Student: The target here is a mercury transporter from an Oscillospiraceae bacterium, possibly just one domain of it, and the binder is an antibody Fv, a heavy-chain and a light-chain variable domain. Numbering runs sequentially along each chain as shown.
Target sequence: MKKEIKIDGMHCEHCAASVEKALSSLEGVKKVKVKLQKGIAKLDGEVSDEAIRSAVAEAGFTVTGIE
Starting antibody: VH: EVKLVESGGDLVKPGGSLKLSCAASGFTFSSYAMSWVRQTPDKRLEWVATIDKDDDEKYYPDSVKGRFTISRDNAKNTLYLQMSSLKSEDTAMYYCARLDVRDPTAMDYWGQGTTVTVSS VL: DIELTQSPSSLTVTAGEKVTMSCKSSQSLLFSGDGKNYLTWYQQKPGQPPKLLIYWASTRYSGVPDRFTGSGSGRDFTLTISSVQAEDLAVYYCQNTLSRPRTFGAGTKLELK
Where does the antibody sit?

Tutor: On two neighbouring patches. One is a lysine-bearing strand, with target K33 and K35, running into L36 and Q37. Heavy-chain CDR-H2 covers it: D52, D54 and D56 form salt bridges with the lysines, E57 hydrogen-bonds to the backbone of L36 and Q37, and Y59 lies against those same two residues. The other patch is helical, around target E13, H14 and C15. There, light-chain R100 and R102 pair with E13, light-chain F31 and Y38 contact H14, and heavy-chain T105 touches E13 and H14.

Student: How far can I trust the verdicts on each mutation?

Tutor: Treat them as computed, not measured: a structure prediction model supplies both the poses and the rankings, and no assay stands behind either. Whether any of these antibodies really binds is unknown.

Student: The first candidate changes light-chain L98→M, in CDR-L3. The backbone of L98 hydrogen-bonds to target H14. Is the effect on interface affinity enhancing, neutral or detrimental?

Tutor: Neutral, by prediction, so the parent stays as it is. M98 keeps the backbone hydrogen bond, and its side chain now also rests against H14. Leucine and methionine are both hydrophobic and similar in size, which may be why so little changes.

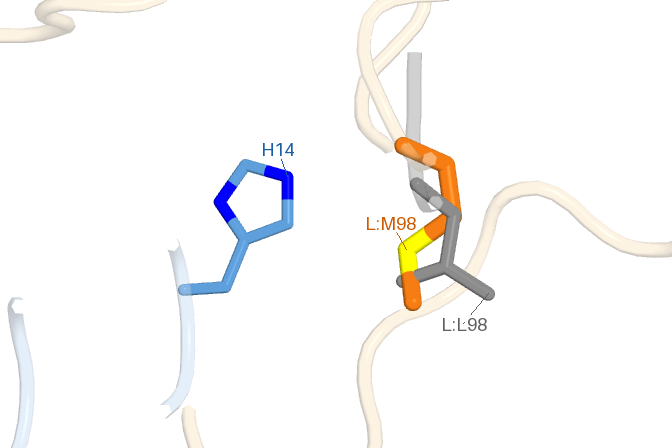
Light-chain L98→M beside target H14, with the old side chain in gray, the new one in orange and the target residue in blue. Only one of the repeated predictions is pictured each time, with dashes for its possible hydrogen bonds; the text counts only contacts that most of the models share.

Student: Next is heavy-chain A33→F, in CDR-H1. A33 has no steady contact with the target. Would this mutation hurt how the binder sticks?

Tutor: No, it's predicted to help, and F33 joins the parent. Yet F33 doesn't steadily touch the target either. The differences show up elsewhere: heavy-chain K53 gains a salt bridge with target E20, D54 now lies against K33, and P104 meets A17, while D52 loses its bridge to K33 and D56 its packing against K35. Perhaps the bulkier aromatic ring resettles the neighbouring loops, but the contacts don't prove that.

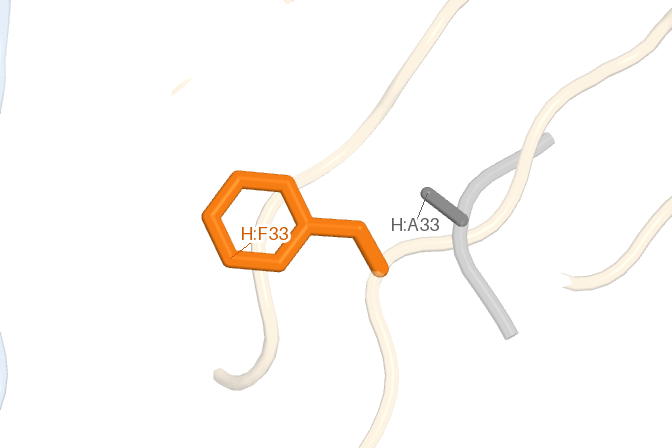
Heavy-chain A33→F, with no target residue close enough to be drawn.

Student: On this new parent, light-chain L98→M comes up again. I'm worried it might wreck binding. Should I be?

Tutor: No, it seems to leave predicted binding alone, and the parent is unchanged. The picture repeats: the backbone hydrogen bond to H14 persists and the methionine side chain adds contact with the same histidine. That extra contact seems to be worth little by itself.

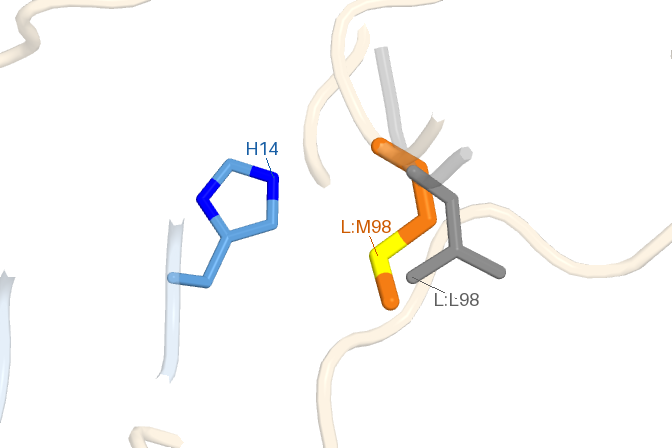
Light-chain L98→M on the newer parent, beside target H14.

Student: What's the verdict on a candidate with two heavy-chain mutations, E57→R in CDR-H2 and P104→Y in CDR-H3?

Tutor: Unfavourable, with much weaker predicted binding, so neither is kept. In the parent, E57 lies along target K35, L36 and Q37 and hydrogen-bonds to the backbone of L36, Q37 and K38, while P104 touches A17. For the double mutant, the model can't place either new side chain with confidence. Arginine brings positive charge to a stretch that already holds K35 and K38, so repulsion is a plausible cause, but the pair can't be separated here.

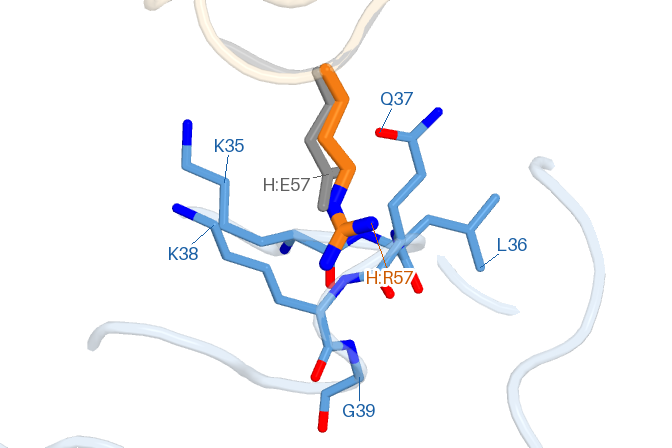
Heavy-chain E57→R laid onto the earlier design's pose, near target K35, L36, Q37, K38 and G39.

Student: Another heavy-chain pair, both in CDR-H2: D54→R and D56→K. How would you classify it?

Tutor: Detrimental, and by a large predicted margin; the parent stands. D54 has been bridging target K33 and K35, and D56 has been bridging K35 and K38. The new side chains have no reliable placement. Two acids facing lysines have become two bases, so like charges probably repel where opposite charges attracted. How the damage divides between the two positions isn't shown.

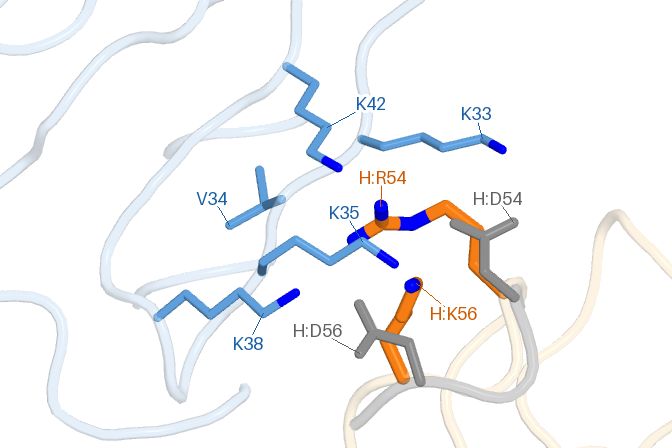
Heavy-chain D54→R and D56→K laid onto the earlier design's pose, near target K33, V34, K35, K38 and K42.

Student: Suppose D54 becomes an uncharged aromatic instead: heavy-chain D54→Y, together with Y59→F. Would that hurt?

Tutor: Yes, it's predicted to hurt badly, and neither mutation is carried forward. Tyrosine can't replace the negative charge D54 offers K33 and K35. Y59, which sits against target Q37, loses only its hydroxyl on becoming phenylalanine. Again the model settles on no dependable position for either residue, so the share owed to Y59→F stays open.

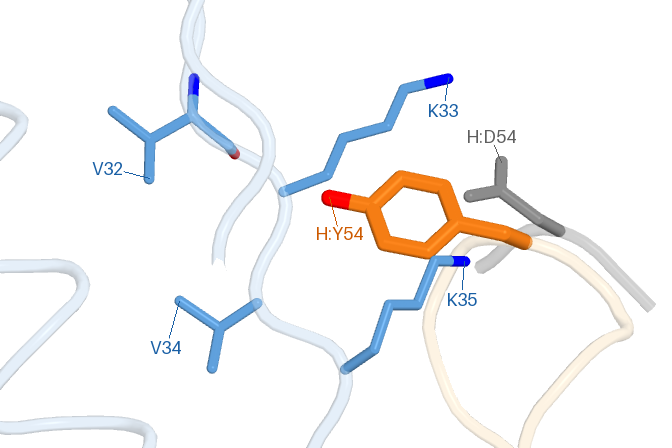
Heavy-chain D54→Y near target V32, K33, V34 and K35.

Student: Now heavy-chain P104→K, in CDR-H3, paired with light-chain L98→M. Should I worry about this one?

Tutor: No, predicted binding improves, and both mutations enter the parent. K104 exchanges the proline's contact with target A17 for a salt bridge with E20, while heavy-chain K53 gives up its own bridge to E20. M98 does what it did before at H14. Since L98→M alone made no real difference on this same parent, the gain probably comes from K104, whose positive charge suits an acidic partner.

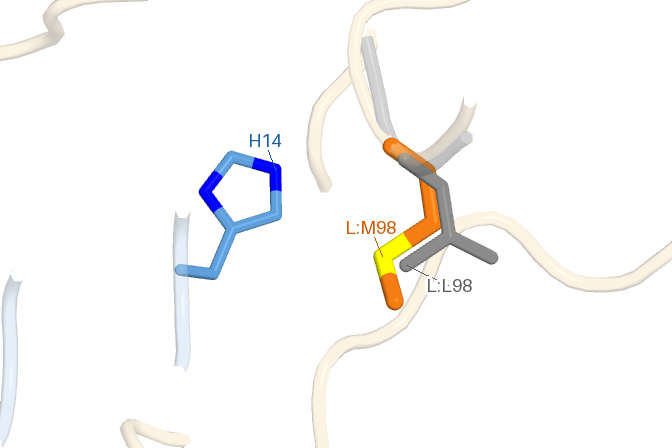
Light-chain L98→M beside target H14, in the candidate that also carries heavy-chain P104→K.

Student: What's the verdict on light-chain R100→K, in CDR-L3? R100 forms a salt bridge with target E13.

Tutor: Neutral. Predicted binding is about the same, and the parent keeps R100. K100 makes the same salt bridge with E13. Both side chains are positively charged, and that seems to be what matters here.

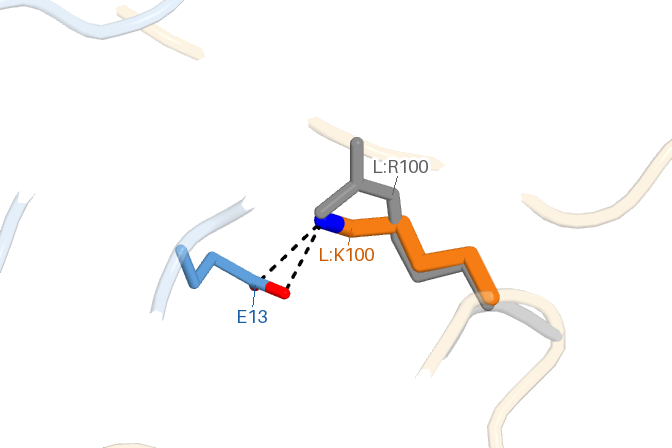
Light-chain R100→K beside target E13.

Student: Its neighbour in CDR-L3, light-chain R102, also bridges E13. How does R102→Y classify?

Tutor: Enhancing, as a prediction, and Y102 becomes part of the parent. The salt bridge gives way to a hydrogen bond with E13. With R100 still available to pair with that glutamate, a second positive charge may be dispensable, leaving room for an aromatic residue that can still hydrogen-bond.

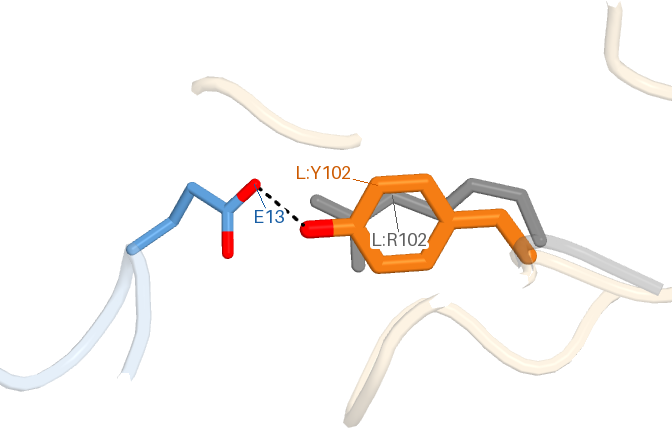
Light-chain R102→Y beside target E13.

Student: Would light-chain Y38→R, in CDR-L1, hurt how the binder sticks to the target? Y38 rests against target H14.

Tutor: No, there's likely no real effect, and Y38 remains in the parent. R38 stays in contact with H14 and adds a hydrogen bond to it, and heavy-chain K53 regains a salt bridge with E20. Those additions don't lift the ranking, and the contacts don't say why.

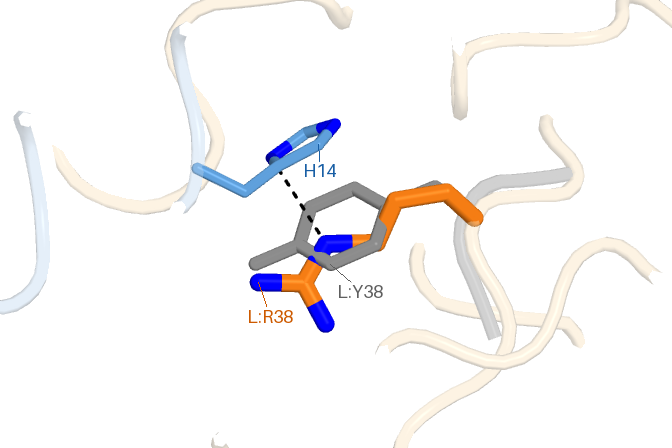
Light-chain Y38→R beside target H14.

Student: Back to CDR-H2, with heavy-chain E57→Q, which is close in size but uncharged. Is that a worry?

Tutor: Yes, binding is predicted to worsen, though less drastically than with the E57→R pair, and E57 stays. Q57 still touches target K35 but no longer covers L36 and Q37, and its hydrogen bonds now go to the backbone of V34 and L36. The nearby salt bridges reshuffle too: D52 and D56 turn to K33, while D52 and D54 let go of K35 and D56 lets go of K38. Losing a negative charge among lysines is a likely reason.

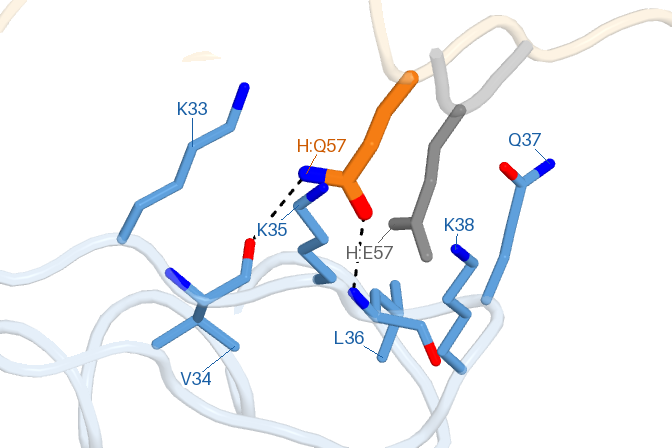
Heavy-chain E57→Q near target K33, V34, K35, L36, Q37 and K38.

Student: And the verdict on heavy-chain Y59→H, also in CDR-H2?

Tutor: Unfavourable, with weaker predicted binding; the parent keeps Y59. The tyrosine lies over target L36 and Q37. H59 holds on to Q37 and forms hydrogen bonds with Q37 and E13, but it loses L36. Heavy-chain T105 also picks up contact with E13. Histidine is smaller and more polar, so it probably covers the hydrophobic leucine less well, and the new polar contacts don't make up for it.

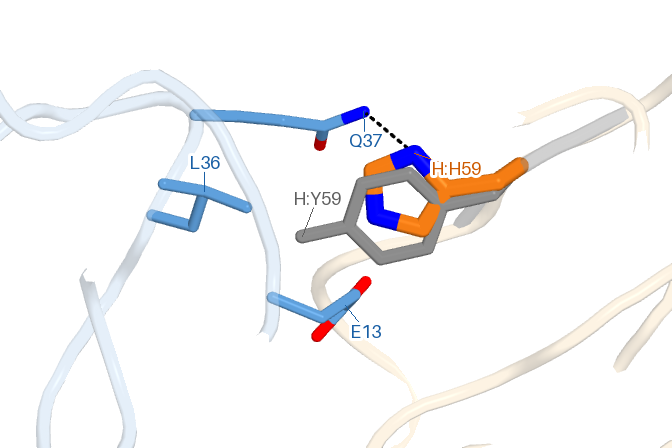
Heavy-chain Y59→H near target E13, L36 and Q37.

Student: Heavy-chain D54→N changes one residue and barely alters its size. Enhancing, neutral or detrimental?

Tutor: Detrimental, and strongly so in the prediction, so D54 stays. The aspartate bridges K33 and K35; N54 does little more than graze K33, and neighbouring D52 drops its bridge to K35 as well. With shape nearly constant, the missing negative charge is the natural suspect.

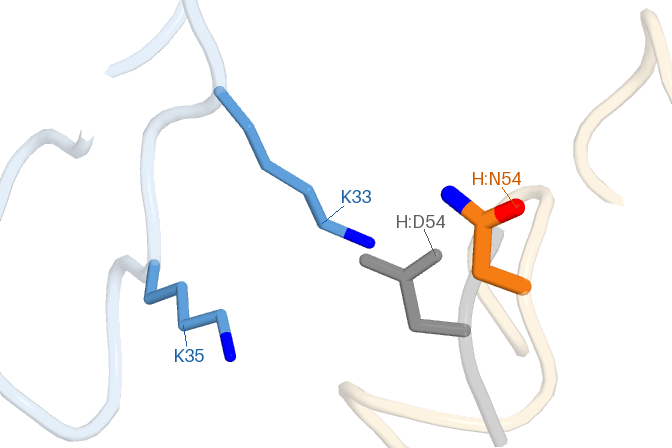
Heavy-chain D54→N near target K33 and K35.

Student: Next door, heavy-chain K53 has only marginal contact with target E20. Would K53→E hurt?

Tutor: No, it's predicted to help, and E53 enters the parent. The new side chain settles against K33 on the lysine strand. An acidic residue is likely a better neighbour for that lysine than another base, and K104 is already there to pair with E20.

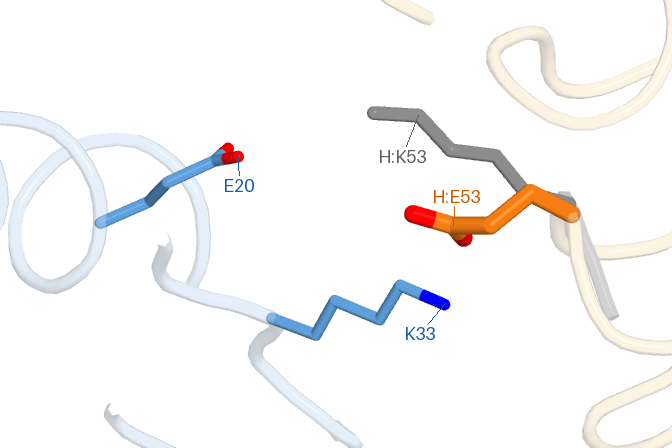
Heavy-chain K53→E near target E20 and K33.

Student: Heavy-chain T105→I, in CDR-H3, swaps a small polar residue for a greasier one. T105 touches target E13 and H14. Might that wreck binding?

Tutor: It's predicted to weaken it, so T105 remains. I105 keeps the contacts with both E13 and H14. Around it, heavy-chain K104 loses its bridge to E20 while heavy-chain R102 gains one, and light-chain M98 touches H14. That looks like an even trade, so the contacts don't really explain the drop.

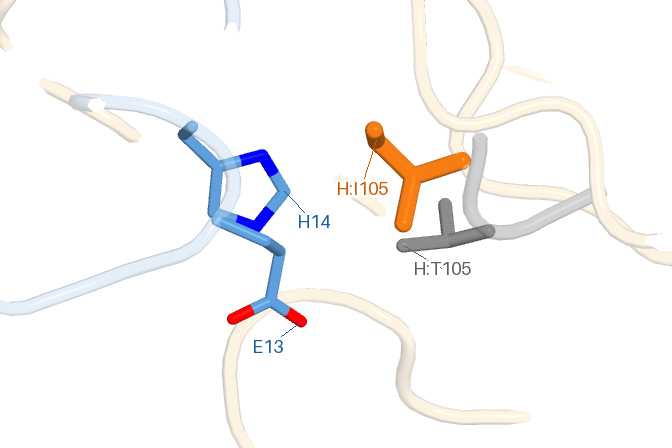
Heavy-chain T105→I near target E13 and H14.

Student: What's the verdict on heavy-chain D56→N combined with light-chain T97→I?

Tutor: Unfavourable, with far weaker predicted binding, and the parent stands. D56 bridges K35 and K38, and the backbone of T97 hydrogen-bonds to H14. Neither replacement gets a trustworthy position. Asparagine lacks the charge that pairs with lysine, which could account for much of the loss, but T97→I may contribute too.

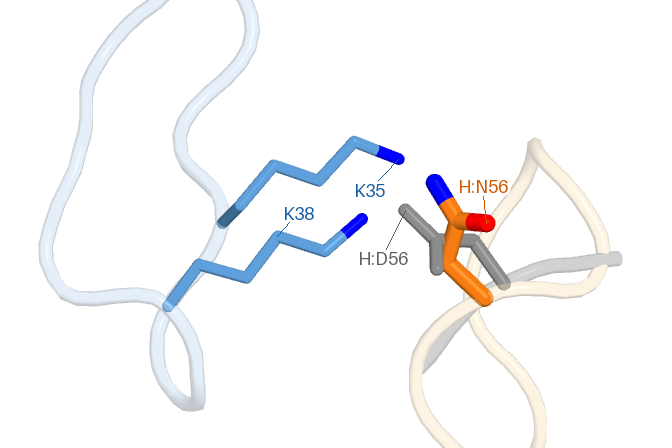
Heavy-chain D56→N laid onto the earlier design's pose, near target K35 and K38.

Student: So which design finishes on top?

Tutor: The parent that already holds heavy-chain A33→F, K53→E and P104→K with light-chain L98→M and R102→Y. It's predicted to be far better than the starting antibody, with a confidently modelled interface.
Final antibody: VH: EVKLVESGGDLVKPGGSLKLSCAASGFTFSSYFMSWVRQTPDKRLEWVATIDEDDDEKYYPDSVKGRFTISRDNAKNTLYLQMSSLKSEDTAMYYCARLDVRDKTAMDYWGQGTTVTVSS VL: DIELTQSPSSLTVTAGEKVTMSCKSSQSLLFSGDGKNYLTWYQQKPGQPPKLLIYWASTRYSGVPDRFTGSGSGRDFTLTISSVQAEDLAVYYCQNTMSRPYTFGAGTKLELK

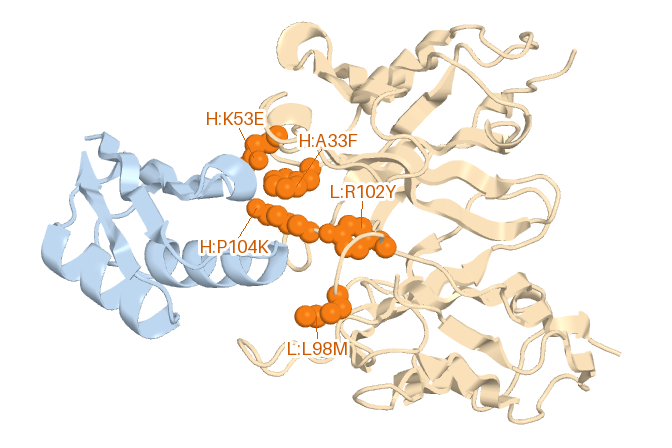
The whole final complex, with the target in pale blue, the binder in pale orange and the side chains that differ from the start as orange spheres.

Student: What does this target want from a binder, then?

Tutor: Above all, the predictions favor negative charge facing target K33, K35 and K38. Heavy-chain D54 is the clearest case, since even asparagine costs a great deal there. E57 should stay acidic, E53 improves on lysine, and D56 looks important, though it was only ever changed alongside another residue. Avoid bases at 54, 56 and 57.

Student: And away from the lysines?

Tutor: Keep heavy-chain Y59 over L36 and Q37; histidine is predicted to be worse, and phenylalanine was never tested alone. Offer positive charge to the target's acids: K104 for E20, and arginine or lysine at light-chain 100 for E13. At light-chain 102, tyrosine is favored over arginine. Around H14, light-chain 98 accepts leucine or methionine and light-chain 38 accepts tyrosine or arginine, while heavy-chain T105 is better left alone. F33 helps without touching the target, so a contact list doesn't capture everything. One loose end remains: light-chain K36 sits near target K21, a pairing of like charges that no candidate tests.